Researcher: The target is a DUF1266 domain-containing protein from Bdellovibrio, possibly just one domain of it. Its site is mostly helical, with aromatic and charged side chains and adjoining loops.

Target sequence: MQRILPETDLEKKLMSLGAPFIEENQVLDELFQVVGSDLVDGAELAPETREQILDEIGEYFFRLDMNYGPEIKLDCLGILEEFWGVSDRESCQKTLENIRTQGHRTKFNVLRSALPSDGSIDAVSMEKFRQIFRFDLEEDQELQMSDADYSKLALWVQRTNKYLKEPGILAWDASRYIHLVRLSFVAGHLSDIQAWSEILKLAPIVEGRFDNWMDFSQSFLIGRTFWSGADDPRVKAICEKLLGHPASPWQFISWS

Starting minibinder, 63 residues: MKKLDVKRIFQLVRYNLIKGIDDVDDIADFVIEKLEKASGEDLSSDEIRERIKEIVEFPMYKF

Modelled complex:
Amino acid sequence: MQRILPETDLEKKLMSLGAPFIEENQVLDELFQVVGSDLVDGAELAPETREQILDEIGEYFFRLDMNYGPEIKLDCLGILEEFWGVSDRESCQKTLENIRTQGHRTKFNVLRSALPSDGSIDAVSMEKFRQIFRFDLEEDQELQMSDADYSKLALWVQRTNKYLKEPGILAWDASRYIHLVRLSFVAGHLSDIQAWSEILKLAPIVEGRFDNWMDFSQSFLIGRTFWSGADDPRVKAICEKLLGHPASPWQFISWS
Amino acid sequence: MKKLDVKRIFQLVRYNLIKGIDDVDDIADFVIEKLEKASGEDLSSDEIRERIKEIVEFPMYKF
């Protein structure tokens, strides 16, 4: 029998990192129809009621299978191969290791460190930034960015310092790591035992790195923008909902 | 149907978005031009164009 749900507080916390990918399907309002009567008025929850609500949150947010039926397997296989380069267990495990050890955050951190944190940008820092960013596009040497384009990007990276703590965009990598494990489980590349093992490998990477879900959310949103090239108000709204909604897993799982 | 390099298409889409170019048809035109130049193949079919536009509009949560 497969194990689809987390068994420990650590596993629940790790699955909570992937909540934005689940809430894209707009599940919080449905969950609230189930548990909302116990959440009215902000009253303190009896321990047994809190546990029951957390179990129900888990049914929506912490399942390996994401409540997908077998008909979605072909879609997950396609997504994994086309967008993640994952076609089997070996490529899956290699991609998961790359996210644990490098992810998108490594390149972001190198770019971030090339610029002064105080809002100043001098010619030396700007040239270093251009050299590093040009390398980030190295697979297509035909792409040309103007000096104005580089200046805009450098200013954007520098302005993220208002919102990002020391982990930079780690939350983006952590969240998408959990999502990749779930997609790979649904596709059949990972067994349940393998999926939970891969999830647990994320623990030492995120342990102690965030103080609260607001910091995690900023790290996620900025990381997503770094990856995609543009802000997305839909993703921002998802994170705002997870931060504020009374049935959100982020209300029940703490960072400490 | 010709096999598209989705990773490459992502890089080309990202390039346009970073520059502030977000019109899906303009991005598709750019992507097709770059892929044709690199491969020497004719990639101007409606099928290929629609696939590229699907990738441009694909939500980040499928990645």

Modeller: All structures and binding outcomes here are computed, not measured. Each variant is compared with the working design, the best so far. Substitutions are in the binder, and the partners those residues touch belong to the target.

Researcher: Lys19 in helix 1 forms a salt bridge with Asp149, and Met60 in the tail loop touches Phe21, Phe220 and Val235. Does K19Y with M60F improve binding?

Modeller: No, predicted binding declines sharply, with no reliable pose. Losing the charge pair may matter, as may fitting a rigid ring where methionine sits.

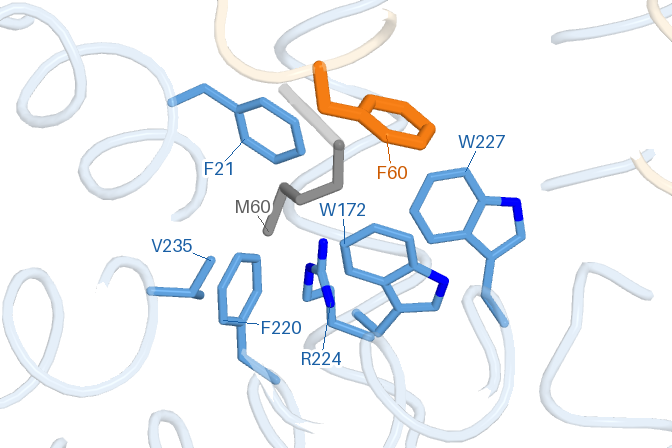
M60F laid onto the earlier pose, old side chain gray and new orange, with target residues including Phe21, Phe220 and Val235 blue. The close-ups each come from a single predicted structure, whose polar contacts are dashed; only those that persist from model to model count as bonds in the text.

Researcher: Lys7 in helix 1 pairs with Glu139, and terminal Phe63 touches Phe83 and Trp227. Do K7A and F63W improve affinity?

Modeller: No, predicted affinity is steady, so neither is kept. Ala7 has no lasting partner, Trp63 meets Phe21, and Met60 loses Phe220. The Lys7 bridge may be dispensable.

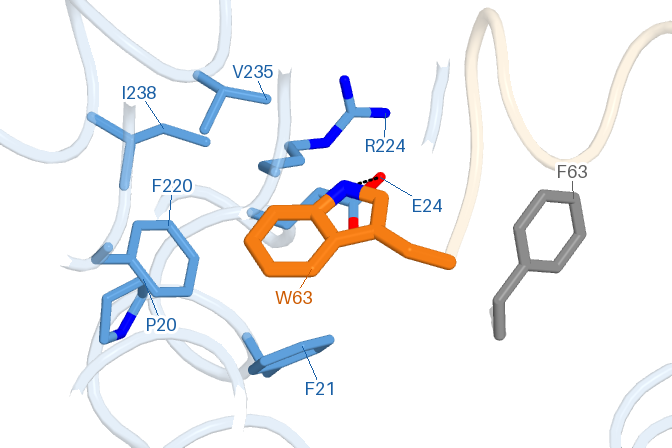
F63W with target Pro20, Phe21 and Glu24.

Researcher: Glu54 in helix 3 has no stable contact, while Phe58 in the tail rests on Phe83. How would E54T with F58Y compare?

Modeller: Modelled affinity is roughly unchanged, and the working design stays. Neither new residue holds a contact, suggesting that the Phe58 packing contributes little.

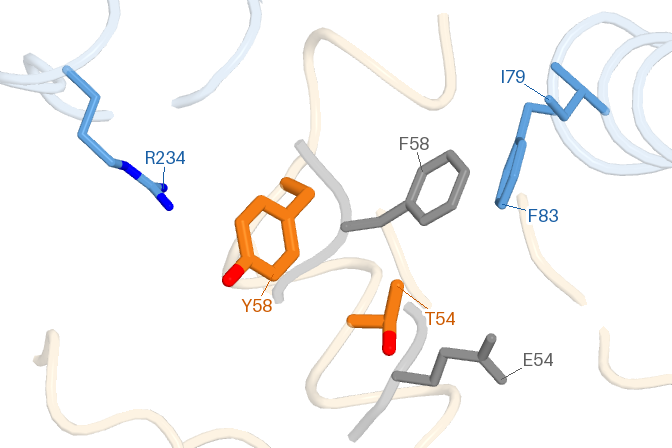
F58Y and E54T with target Ile79, Phe83 and Arg234.

Researcher: Arg14 in helix 1 pairs with Asp136 and hydrogen-bonds to the Phe226 and Trp227 backbone. Tail residue Tyr61 touches Glu24, and its backbone bonds to His179. Would binding suffer with R14F and Y61V?

Modeller: Yes, predicted binding suffers, and the pose is uncertain. Phenylalanine cannot supply arginine's hydrogen bonds, though the smaller valine could also be responsible.

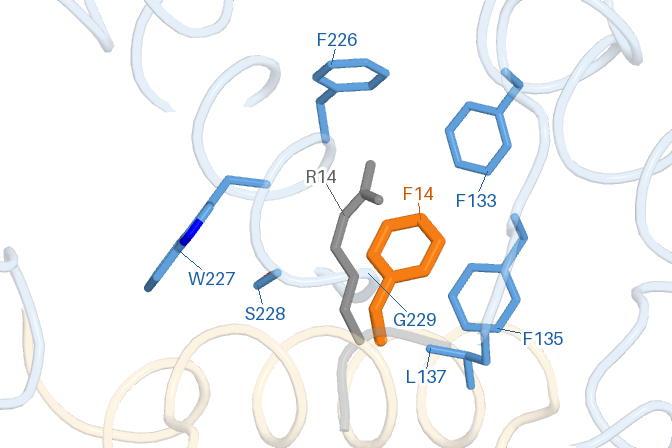
R14F with target Phe133, Phe226 and Trp227.

Researcher: In helix 1, Val6 touches Glu82 and Phe83, and Leu12 touches Leu143. Is the target bound less tightly after V6L and L12V?

Modeller: Yes, less tightly in the prediction, with no dependable placement. Both positions stay hydrophobic, so size or branching probably matters at one or both.

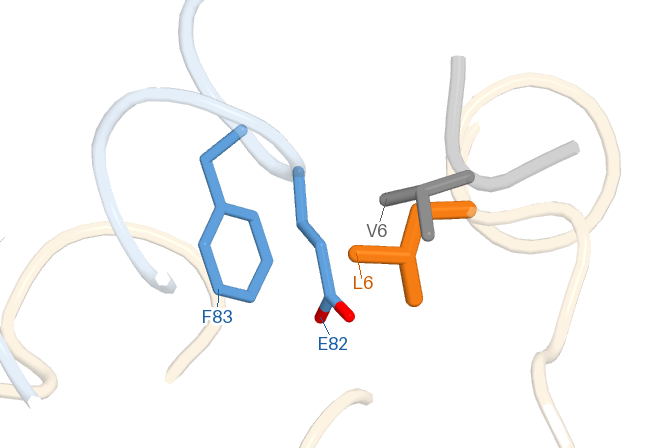
V6L with target Glu82 and Phe83.

Researcher: Lys7 pairs with Glu139, while Arg14 holds Asp136 and the target backbone. What do K7I and R14G do to affinity?

Modeller: They lower predicted affinity greatly, leaving the contacts unresolved. Glycine removes the whole side chain and may also loosen helix 1.

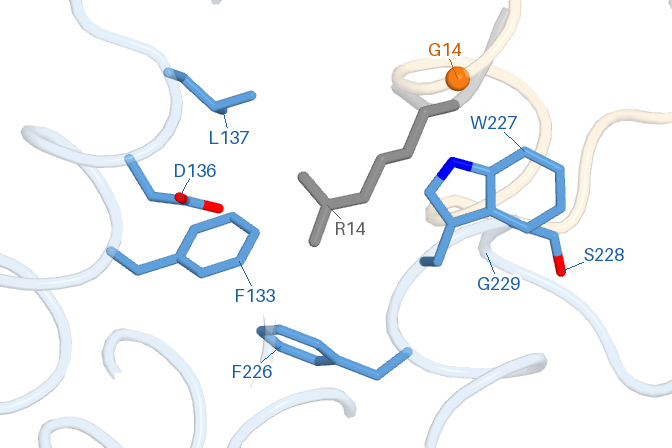
R14G laid onto the earlier pose, with target Asp136, Phe226 and Trp227.

Researcher: Leu17 in helix 1 lies against Gly229 and Ala230, and Phe63 against Phe83 and Trp227. Does L17P with F63N improve binding?

Modeller: No, computed binding declines steeply, without a trustworthy pose. Proline may disrupt the helix, and asparagine gives up an aromatic surface.

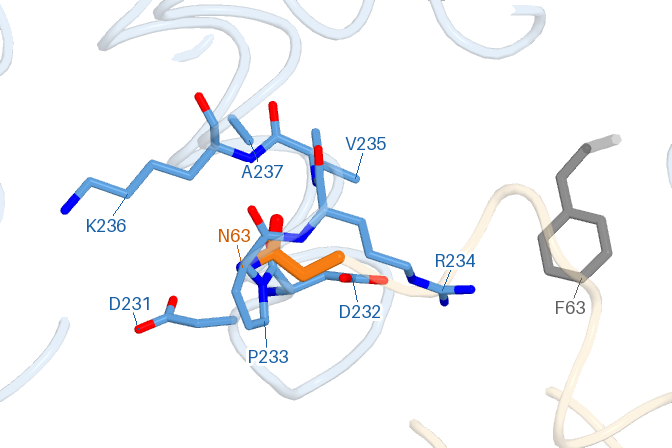
F63N laid onto the earlier pose, with target Asp232, Arg234 and Val235.

Researcher: Ile18 in helix 1 touches Phe133 and Met145, and Phe30 in helix 2 touches Leu143. Do I18T and F30W improve affinity?

Modeller: No, expected affinity drops, and the placement is unclear. Polar threonine may suit those greasy neighbours poorly, or tryptophan may be too bulky.

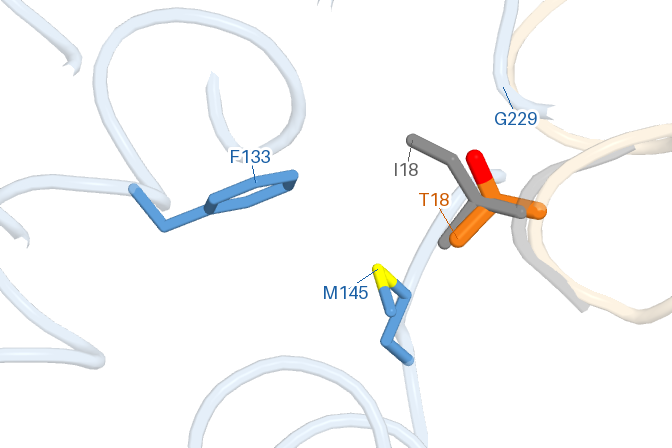
I18T with target Phe133, Met145 and Gly229.

Researcher: Imagine K19F with M60I, replacing the partners of Asp149 and the Phe21 patch. How would affinity compare?

Modeller: Predicted affinity is far lower, with no settled pose. Both variants lacking Lys19 fare badly, hinting at its charge, but both also change Met60.

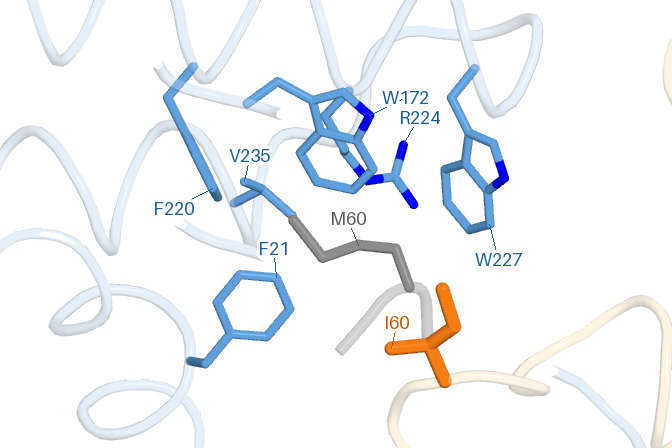
M60I laid onto the earlier pose, with target Phe21, Phe220 and Val235.

Researcher: Arg14 pairs with Asp136, while its helix neighbour Tyr15 touches Leu143 and Met145 and bonds to the Gln144 backbone. Would binding suffer with R14D and Y15I?

Modeller: Yes, modelled binding suffers severely, and no pose is convincing. Aspartate could repel the target's Asp136, while isoleucine lacks tyrosine's broad ring.

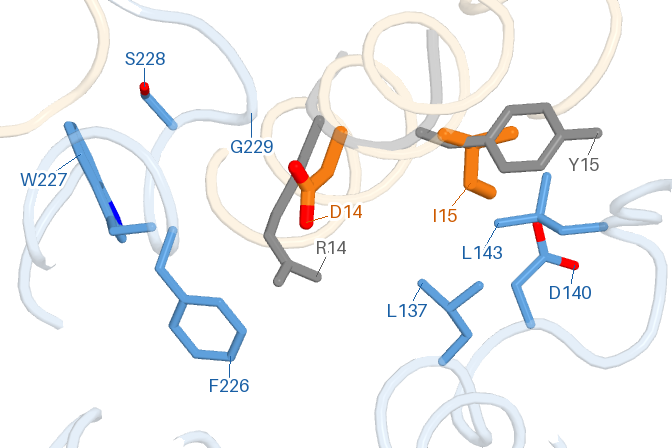
R14D and Y15I laid onto the earlier pose, with target Leu143, Phe226 and Trp227.

Researcher: Lys37 in helix 2 only grazes Glu142, while Arg14 has its salt bridge and backbone partners. Is the target held less tightly after R14W and K37H?

Modeller: Yes, predicted binding is looser, and the new contacts are uncertain. Arginine's polar bonds may go uncompensated here.

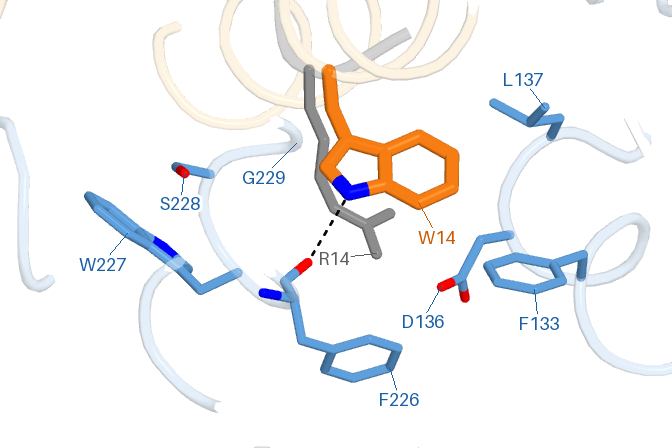
R14W with target Phe133, Asp136 and Phe226.

Researcher: Leu17 touches Gly229 and Ala230, and Phe58 touches Phe83. Does L17N with F58Y improve binding?

Modeller: Yes, predicted binding improves, and both enter the working design. Asn17 keeps those contacts and adds a hydrogen bond to the Ser228 backbone, while Tyr58 brushes Arg234. An amide meeting exposed backbone is the likelier explanation, since F58Y with E54T changes little, but L17N is not isolated.

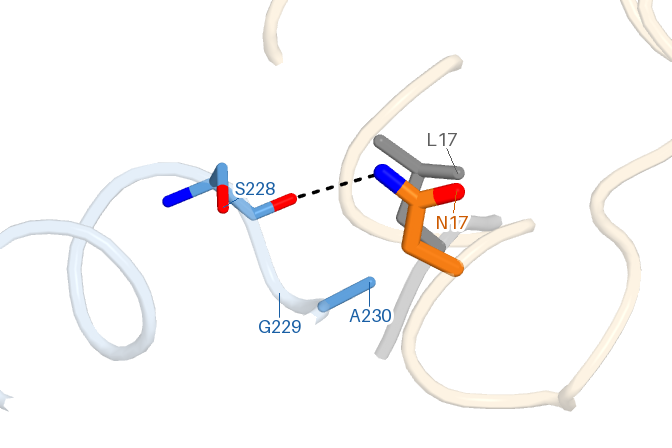
L17N with target Ser228, Gly229 and Ala230.

Researcher: Arg8 in helix 1 now skims Phe135, Asp136 and Leu143. Arg14 touches Phe133 and Ser228, still bonding to the Phe226 and Trp227 backbone. Do R8K and R14F improve affinity?

Modeller: No, computed affinity drops sharply, with no reliable pose. R8K preserves charge, so the lost hydrogen bonds at position 14 seem the stronger suspect.

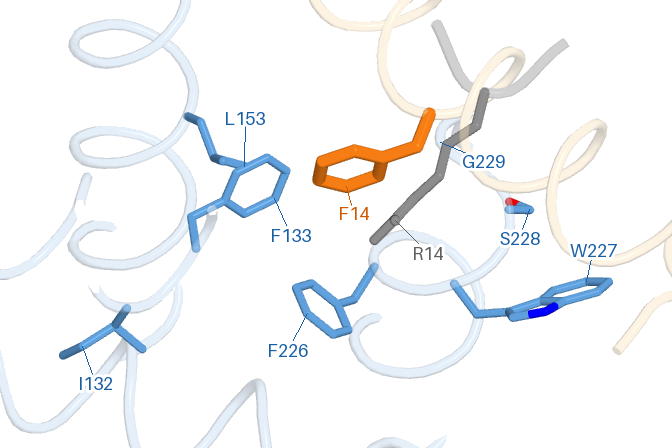
R14F with target Phe133, Leu153 and Trp227.

Researcher: Arg14 has those same partners, and Pro59 in the tail lightly contacts Glu24, Arg224 and Arg234. How would R14W with P59H compare?

Modeller: Predicted affinity is comparable, so neither is adopted. In a shifted pose, Trp14 bonds to the Phe226 backbone and touches Phe133, Leu153, Ser228 and Gly229. His59 lies against Trp227 and Ser228, bonding to the Trp227 backbone. Unlike phenylalanine, tryptophan has a ring hydrogen-bond donor, which with the new packing may offset losing arginine in this setting.

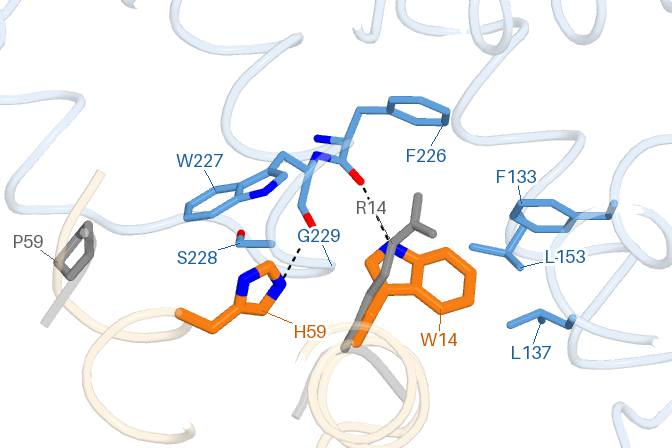
R14W and P59H with target Phe133, Leu153, Phe226 and Trp227.

Researcher: Tyr15 now touches Phe135, Leu143 and Met145 and bonds to the Glu142 backbone. Tail residue Lys62 grazes Glu24. Imagine Y15F with K62Y: where would affinity stand?

Modeller: It is predicted to be higher, and both are carried forward. The pose shifts, placing Phe15 against Leu137, Gln141, Gln144 and Met145, and Tyr62 against Phe83. Arg8 gains a salt bridge to Glu138 and Lys19 a bond to the Gln144 backbone, while binder helix 2 loses contacts with Leu143 and Glu142. The benefit may come from this overall reseating.

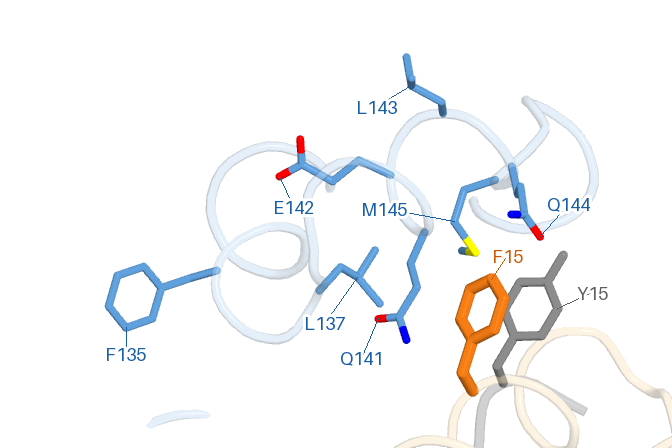
Y15F with target Leu137, Gln141, Gln144 and Met145.

Researcher: Met60 now rests on Glu24, and Tyr62 on Phe83. Would binding suffer with M60Q and Y62G?

Modeller: No, modelled binding improves, and both join the working design. Gln60 just reaches Trp227, and the Gly62 backbone bonds to Arg176. Tyr61 settles against Ile79 and Phe83, while the Pro59 backbone bonds to Arg224. Glycine's flexibility may let the tail fit better, though glutamine could contribute.

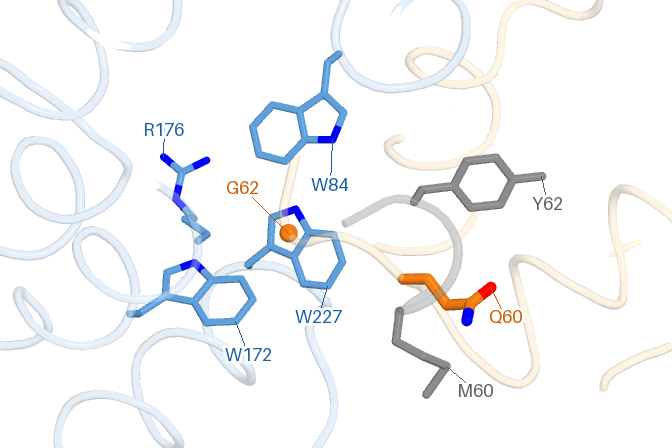
Y62G and M60Q, the old binder laid onto the new pose, with target Trp84, Arg176 and Trp227.

Researcher: Ile18 touches Phe133, and Pro59 rests on Trp227 besides bonding to Arg224. Is the target bound less tightly after I18L and P59H?

Modeller: Yes, predicted binding weakens, so neither is kept. Leu18 touches Phe133 and Gly229, and His59 again engages Trp227 and Ser228. The pose shifts, separating Arg8 from Glu138 and moving binder Phe10 from Trp227 and Ser228 to Phe83. Those losses may outweigh the gains, but the contacts alone don't settle it.

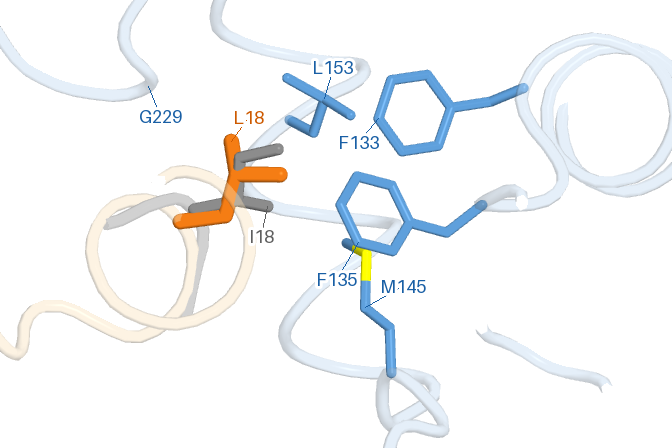
I18L with target Phe133, Met145 and Gly229.

Researcher: Which design is best overall?

Modeller: The one carrying Y15F, L17N, F58Y, M60Q and K62G, which has a confidently modelled interface and far better predicted binding than the start.

Its sequence: MKKLDVKRIFQLVRFNNIKGIDDVDDIADFVIEKLEKASGEDLSSDEIRERIKEIVEYPQYGF

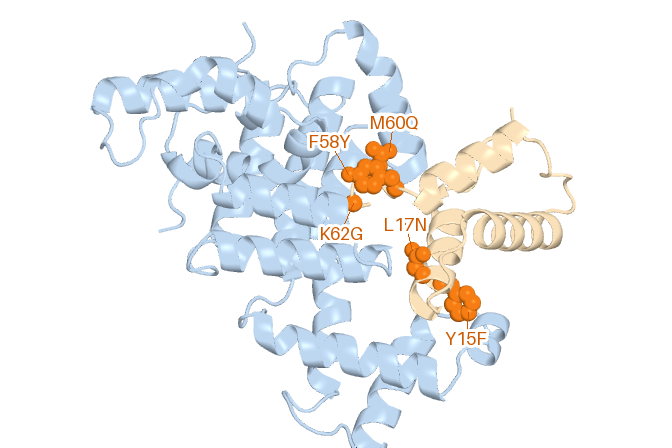
The final complex, target pale blue and binder pale orange, with side chains that differ from the start as orange spheres.

Researcher: What does this target want from a binder?

Modeller: The predictions favor a first helix that combines hydrogen bonding with packing. Binder Arg14 and Asn17 offer donors to the target backbone from Phe226 to Ser228. Hydrophobic Val6, Phe10, Phe15 and Ile18 cover the target's Phe83, Trp227, Met145 and Phe133, respectively. Positive Arg8 and Lys19 meet Glu138 and Asp149, while Lys34 and Arg51 on the other helices meet Asp140 and Glu82.

In the tail, they favor polar Gln60 together with flexible Gly62, and aromatic Tyr61 and Phe63 around the target's Phe83. Because the substitutions come in pairs, individual preferences remain inferences. With that caution, the predictions argue against removing the side-chain donor at binder position 14, proline at 17, a polar residue at 18, and trading the positive charge at 19 for a ring.